Interviewer: The target is a DUF6891 domain-containing protein from Gordonia: MSVDFYSAPPTYSVPADWKLSDEDREYLTDQTWQLVLRGTDDVEEYLELFEEELDTAGVSEETATDFFESVIDQRRKQQASWGDVPKSRLTEAFAELATIGVVAREDFTCCGTCGSSEIFDERDDSREWRGYVFYHSQDTDGIFDSRQTYLGYGAFLPAYFTEEQWVAFSDAQKDAEYERIVRDLMAEVRTVLERHDIAVEWSGDLAVRIRLDNVDYVAMMPAAS

The starting minibinder is: MRKFFRRLPKAFYRVRKQTSSERVHERLDEIYDSIEEAFERAVRTGNPDELEEVIEEKLEELAEIEEEEGIDIPIDEIAELLYEEVRRLLR

The two are predicted to dock like this:
């Protein structure tokens, strides 16, 4: 018997009196719920994200804020009805990746480009970090829809080469060494993920992200202020 | 937030809602992922040469899906968003 962590309440929808096409009504209804599924209560983010839809509907910021706060409230009520919520397999696997020197982050940044840049600052002094994996917020939405997501990944070159060694490589050598390192490291990552019963699909091609199946992401809403 | 991060996912959302086919959804996901990877690769390498080629190839795949499935894919809108982002990223 499993708890449904993702479904909105049956009566949930944007207010009927908002002047939206059927398509935009469905979109805004679904997207608002996905925000609270990710655990955000950031009203300014909500207003910015759906500025065009809200403007088209003739909805004031005050009215939109009242609505979003009511959706947050609905999510909190769902969560208050849950007992202990165990960590997901993905969360546990990501924690284990740290033991092999891999920085792993869930729901990390807005896109792959941002994630690959910002993940370097996630390293601390506790060990020598070898590389990273993450899925960003758009990938998190895939978990809500189909329990699937995609990992961005890479290696932290200082763990493998001094700057002098790296600069001495030709461009072709740099590509070959990076590919070898990443393939070897992601093979270790794959082993950890599969040990946690996560289905992993990857061709070994660095131009393709790693696909995960049978994963969950459950974010608790911040406490009411 | 830039229009790209709002409008591109919305365009793909609209396409997904026109069919319940898991096969089509997987093809759309793969297309989206290929495009994202191409942008990330261009930034990572400083070499944009393959980015526009990937975009063109994936737009053709969207046109194939549109024809095969009889659904309405806003290919011109998607193309405009992608090429505008290319110009921003590369100057």
């Amino acid at each position: 018997m499993s708890v449904d962590f993702y479904s909105a309440p049956p009566t949930y929808s944007v207010p009927a009196d908002w002047k939206l096409s059927d398509e935009d009504r469905e979109y805004l209804t679904d997207q608002t719920w996905q925000l609270v599924l990710r655990g955000t209560d950031d009203v300014e983010e909500y207003l910015e994200l759906f500025e065009e839809e809200l403007d088209t509907a003739g909805v004031s910021e005050e009215t939109a804020t009242d609505f979003f706060e009511s959706v947050i409230d609905q999510r909190r009520k769902q969560q208050a009805s849950w007992g202990d919520v165990p960590k997901s397999r993905l969360t546990e696997a990501f924690a284990e990746l740290a033991t092999i020197g891999v920085v792993a982050r869930e729901d990390f940044t807005c896109c792959g480009t941002c994630g690959s840049s910002e993940i370097f600052d996630e390293r601390d002094d506790s060990r020598e970090w070898r590389g990273y994996v993450f899925y960003h917020s758009q990938d998190t939405d895939g978990i809500f829809d189909s329990r699937q997501t995609y990992l961005g990944y890479g290696a932290f070159l200082p763990a493998y080469f001094t700057e002098e060694q790296w600069v001495a490589f030709s461009d072709a050598q740099k590509d070959a060494e990076y590919e070898r390192i990443v393939r070897d490291l992601m093979a270790e990552v794959r082993t950890v993920l599969e040990r946690h019963d996560i289905a992993v699909e990857w061709s070994g091609d660095l131009a393709v992200r790693i696909r995960l199946d049978n994963v969950d992401y459950v974010a608790m809403m911040p406490a009411a202020s | 937030m830039r229009k790209f991060f709002r409008r591109l996912p919305k365009a793909f959302y609209r396409v997904r809602k026109q069919t319940s086919s898991e096969r089509v959804h997987e093809r759309l996901d793969e297309i989206y992922d290929s495009i994202e990877e191409a942008f990330e690769r261009a930034v990572r390498t400083g070499n944009p040469d393959e980015l526009e080629e990937v975009i063109e190839e994936k737009l053709e795949e969207l046109a194939e899906i549109e024809e095969e499935e009889g659904i309405d894919i806003p290919i011109d809108e998607i193309a405009e968003l992608l090429y505008e982002e290319v110009r921003r990223l590369l100057r």

Designer: Every structure and outcome here is a computed prediction, with nothing measured experimentally.

Interviewer: The first step is K10->L. In helix 1, binder K10 forms salt bridges with target D24 and E53 and rests against Y27. What happens?

Designer: Predicted binding is greatly reduced, and the binder has no reliable placement. Leucine carries no charge, which that acidic patch probably needs.

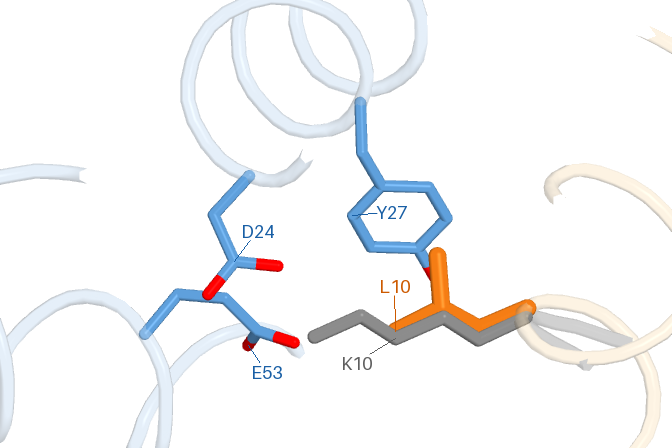
K10->L beside target D24, Y27 and E53, with the old side chain gray, the new one orange and target residues blue. Each close-up shows one of several predicted models, with close polar atoms joined by dashes; the discussion ignores those that don't recur across predictions.

Interviewer: What about K10->A, at the same lysine?

Designer: It scores far below the start, with no clear bound arrangement. Alanine presumably gives up both the salt bridges and the reach to target Y27.

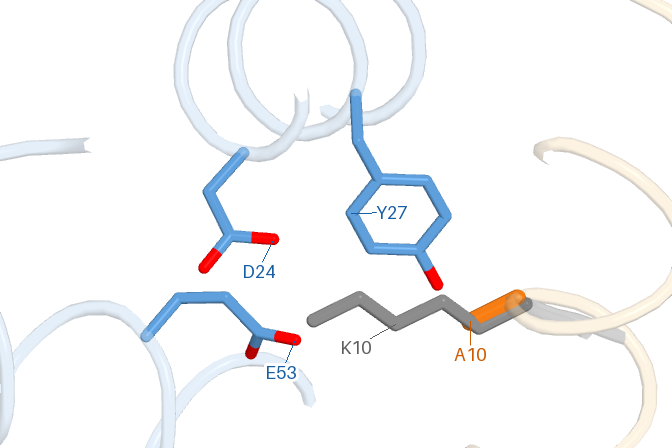
K10->A with target D24, Y27 and E53.

Interviewer: In helix 2, R41->L replaces an arginine that only grazes target A207.

Designer: Predicted binding is essentially unchanged, so the start remains the working design. The leucine finds no lasting partner, and binder R14 loses its salt bridge to target D24. The replaced arginine seems to contribute little here.

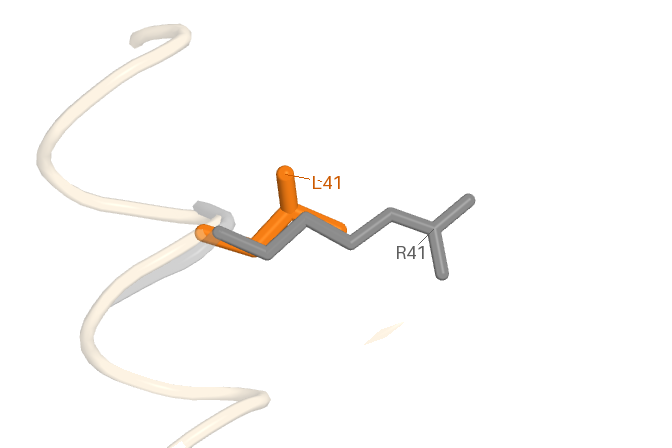
R41->L on the binder.

Interviewer: And Y13->M? That tyrosine lies against target Y27 and D30, hydrogen bonding to the latter.

Designer: The predicted effect is strongly negative, leaving the complex uncertain. Methionine has neither the ring nor the hydroxyl, and either could matter.

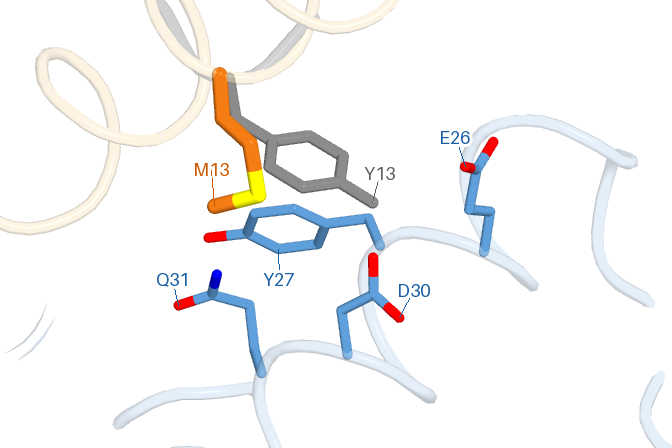
Y13->M with target E26, Y27, D30 and Q31.

Interviewer: K10->M changes the lysine that bridges target D24 and E53.

Designer: Predicted affinity is much lower, with no dependable fit. Methionine is nearly as long as lysine, which points to charge as the missing ingredient.

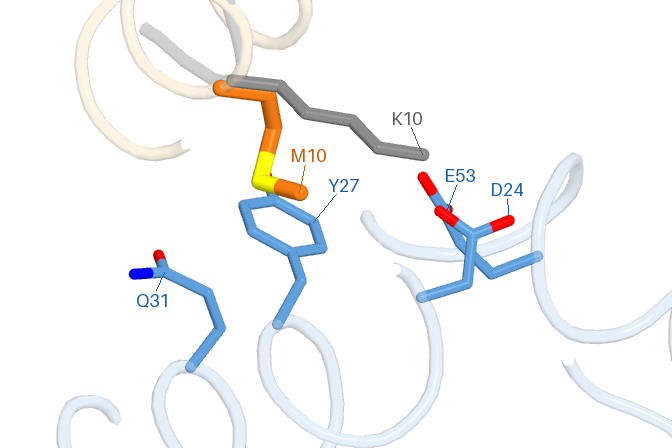
K10->M with target D24, Y27, Q31 and E53.

Interviewer: How does K17->H fare? This lysine forms salt bridges with target E26 and D30.

Designer: It underperforms badly in silico, and its contacts cannot be assigned. Histidine is shorter and mostly neutral, so it probably cannot serve both carboxylates.

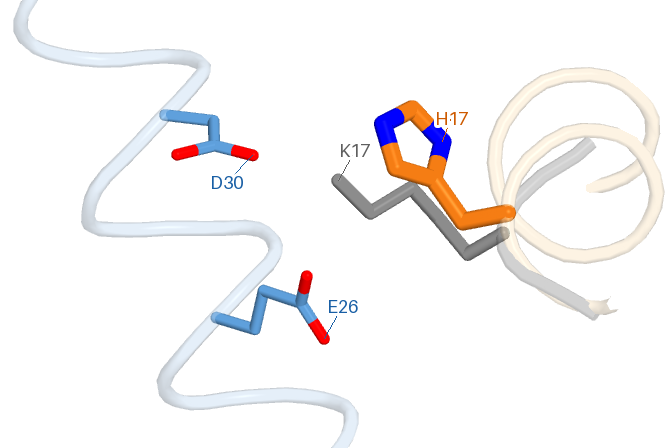
K17->H with target E26 and D30.

Interviewer: Next come M1->K, K10->Y and E40->L together. The methionine touches target E48 and L49, the lysine pairs with target D24 and E53, and the glutamate hydrogen bonds to target S116.

Designer: Predicted binding is sharply reduced, without a convincing complex. Losing binder K10 could be enough, though the three effects cannot be separated.

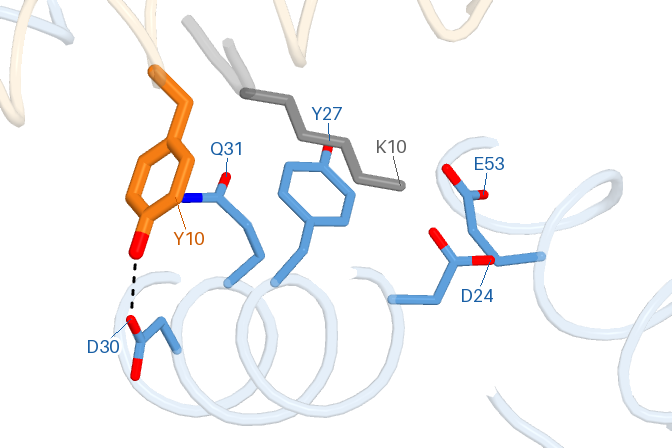
K10->Y with target D24, Y27, D30, Q31 and E53.

Interviewer: Y32->L replaces a helix 2 tyrosine that hydrogen bonds to target Q138.

Designer: That scores far below the working design, and the binder's position is unresolved. Leucine cannot make the bond and may also fill the space poorly.

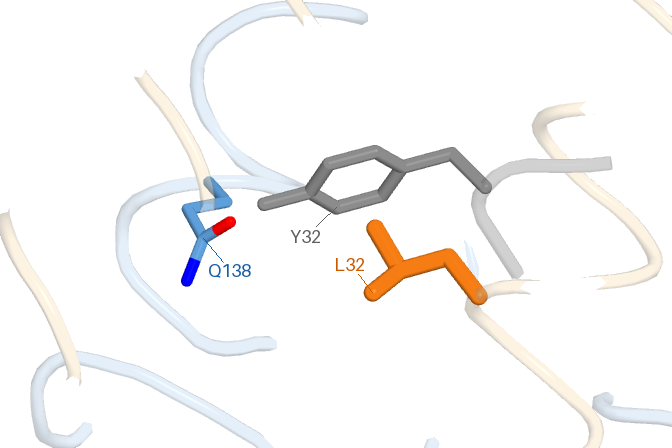
Y32->L with target Q138.

Interviewer: What of R6->A, E26->Q and Y32->W? Binder R6 touches target L49 and pairs with E52, binder E26 has no stable contact, and the tyrosine bonds to target Q138.

Designer: Predicted affinity is much lower, again with no trustworthy placement. The lost salt bridge or the bulkier ring could be responsible, but neither is isolated.

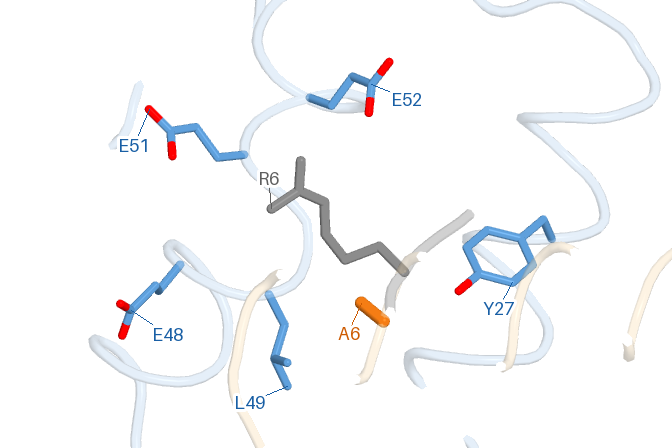
R6->A with target Y27, E48, L49, E51 and E52.

Interviewer: E40->D shortens the glutamate that hydrogen bonds to target S116.

Designer: The predicted effect is about neutral, so the glutamate stays. Aspartate bonds to the side chain and backbone of target T113 while still touching S116, apparently an even trade.

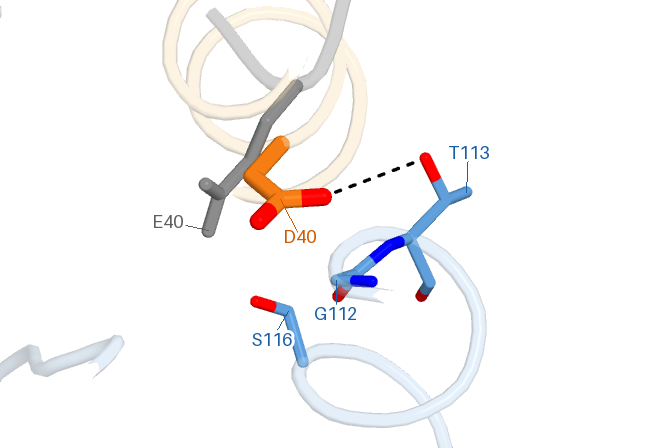
E40->D with target G112, T113 and S116.

Interviewer: And D33->S? That aspartate sits against target Y150 and forms a salt bridge with R209.

Designer: Predicted binding is improved, and this becomes the working design. Serine keeps the contact with target Y150 without the salt bridge, and binder R41 settles against target A207. Perhaps a small neutral group is easier to bury beside that ring.

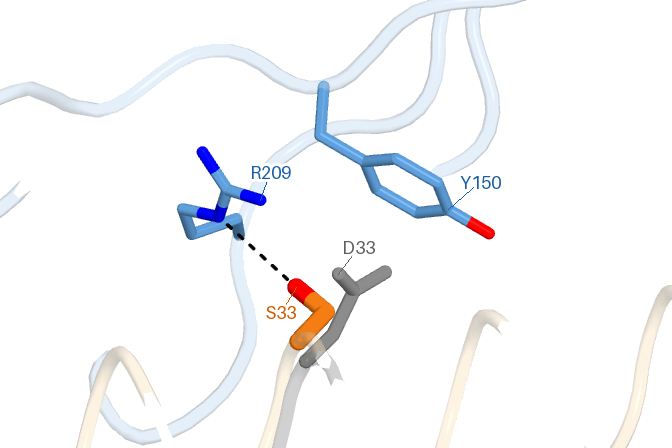
D33->S with target Y150 and R209.

Interviewer: P9->G replaces a helix 1 proline that just brushes target Q138.

Designer: It outperforms the working design in silico and is kept. Glycine makes the same faint contact. Binder R2 now touches target C110, and binder E40 shifts its packing from target G112 to S116. Binder M1 and R41 lose their contacts with target L49 and A207, respectively. Removing proline may relieve helix strain, but the contacts offer no clear explanation.

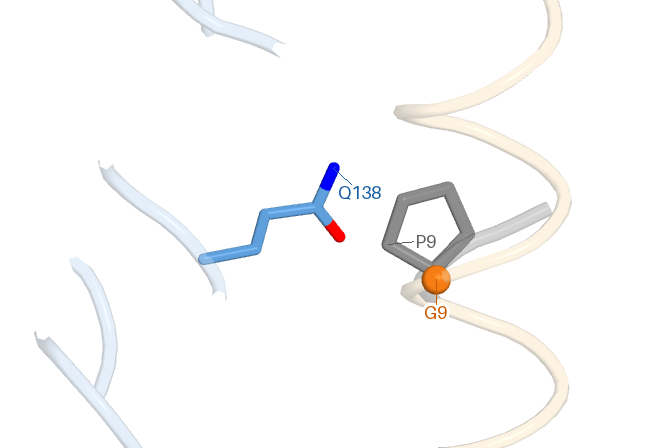
P9->G with target Q138.

Interviewer: What about Y13->H? The tyrosine now bonds to the backbone of target E26, besides contacting Y27 and D30.

Designer: The predicted effect is strongly negative, and no reliable complex emerges. A smaller ring may cover this patch less well.

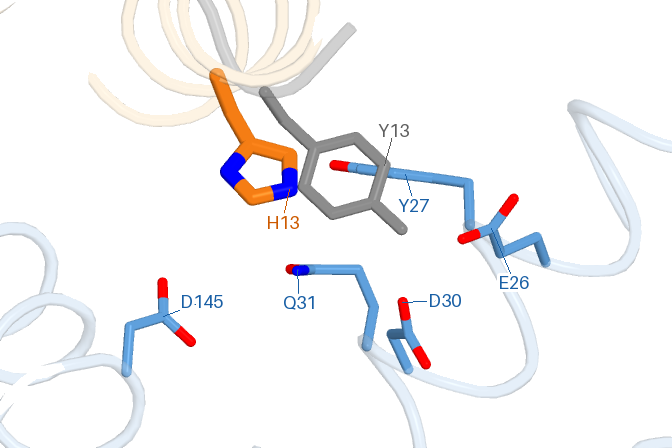
Y13->H with target E26, Y27, D30, Q31 and D145.

Interviewer: S34->R comes with E37->S. The serine skims target A207, while the glutamate lies against target A207 and R209.

Designer: Predicted affinity is higher, and both carry forward. Binder S37 hydrogen bonds to the backbone of target A207, while binder R34 lightly touches target A207 and V208. Binder E40 regains target G112, and binder D29 eases off target Y150. The new bond may help, though neither mutation is tested alone.

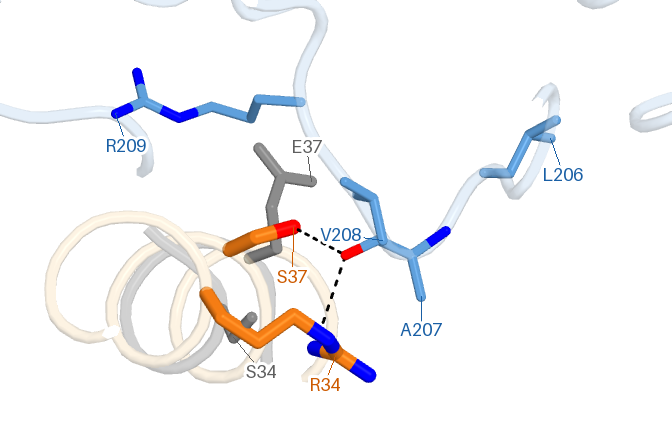
E37->S and S34->R with target L206, A207, V208 and R209.

Interviewer: R14->H changes an arginine that forms salt bridges with target E23 and D24.

Designer: It scores about level with the working design and is not adopted. Histidine hydrogen bonds to target E23 and nestles against E23 and Y27, plausibly offsetting the lost bridges.

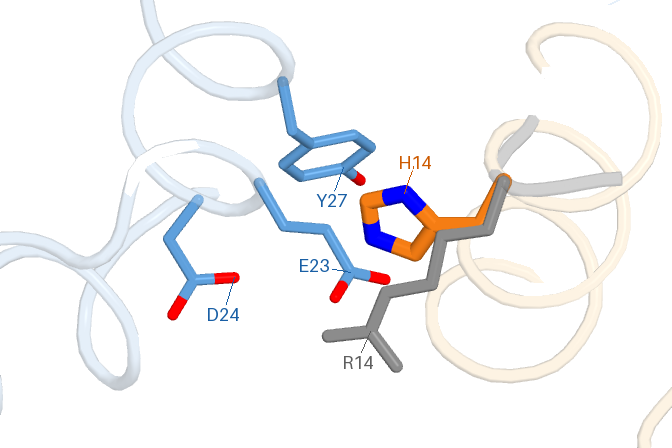
R14->H with target E23, D24 and Y27.

Interviewer: Now Y13->H, D29->S and Y32->K. Binder Y13 contacts target E26, Y27 and D30, the aspartate grazes target Y150, and binder Y32 bonds to target Q138.

Designer: Predicted binding is reduced. Histidine keeps most of the tyrosine's contacts but loses the bond to the target E26 backbone. Serine rests on target Y150, and lysine still bonds to target Q138. The lost backbone bond may contribute, although the mutations are confounded.

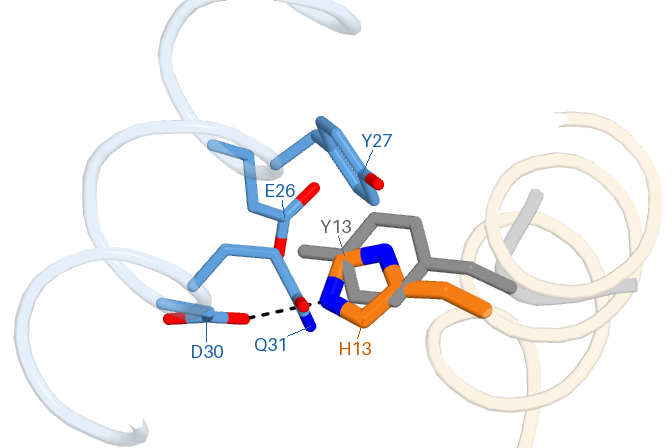
Y13->H with target E26, Y27, D30 and Q31.

Interviewer: How about F5->M, R14->H and E36->D? The phenylalanine touches target C111, and the arginine pairs with target E23 and D24. The glutamate bonds to target G112 and H136 and pairs with R209, close to the negatively charged D139.

Designer: The predicted effect is positive, and all three join the working design. Methionine still touches target C111, histidine engages target E23 and Y27, and aspartate keeps the polar network while no longer pressing on target H136. Binder Y32 gains packing against target Q138. Since R14->H alone is neutral, the gain probably involves the other mutations or the combination.

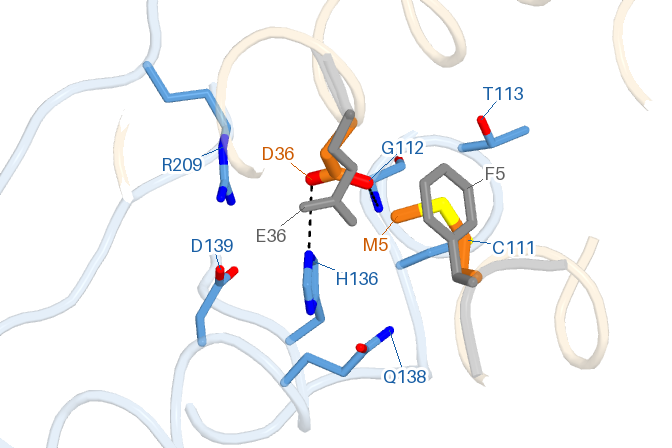
E36->D and F5->M with target C111, G112, H136, D139 and R209.

Interviewer: E26->L comes with Y32->K. Binder E26 now hydrogen bonds to target Q148, and the tyrosine both bonds to and leans on target Q138.

Designer: The pair underperforms in silico and is dropped. Leucine touches target R211 instead, and lysine keeps only the hydrogen bond to target Q138. Binder H14 also loses its bond to target E23 and its contact with Y27. Any of these losses could matter.

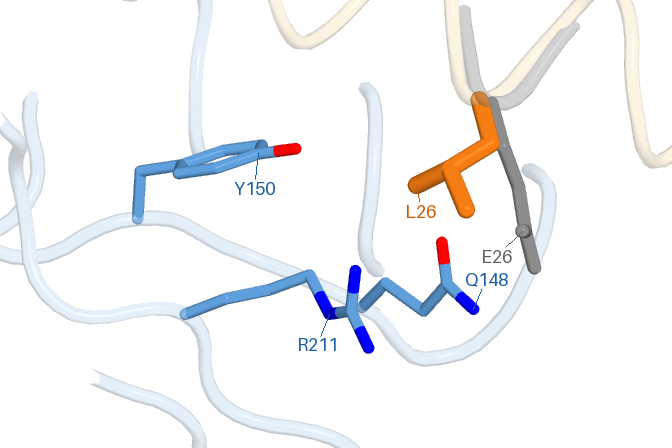
E26->L with target Q148, Y150 and R211.

Interviewer: Which design comes out best overall?

Designer: The one carrying F5->M, P9->G, R14->H, D33->S, S34->R, E36->D and E37->S. It has a confidently modelled interface and scores far above the start: MRKFMRRLGKAFYHVRKQTSSERVHERLDEIYSRIDSAFERAVRTGNPDELEEVIEEKLEELAEIEEEEGIDIPIDEIAELLYEEVRRLLR

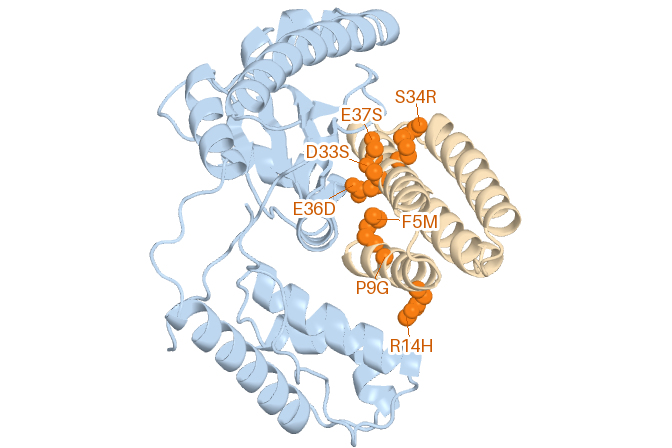
The final complex, with the target pale blue, the binder pale orange and side chains that differ from the start as orange spheres.

Interviewer: So what does this target want from a binder?

Designer: On binder helix 1, the predictions favor lysines at 10 and 17, facing the acidic target residues D24, E53, E26 and D30. Between them they favor tyrosine at 13, which supplies both packing and hydrogen bonds. Binder position 14 accepts arginine or histidine.

On helix 2, they favor tyrosine at 32 against target Q138 and a small neutral serine at 33 beside target Y150. Serine at 37, bonding to the target A207 backbone, and aspartate at 36, meeting target G112, H136 and R209, are supported only in combinations. Either acidic side chain suits binder position 40.

The predictions argue against uncharged replacements for the two lysines, smaller residues in place of either tyrosine, and proline at binder position 9, where glycine does better.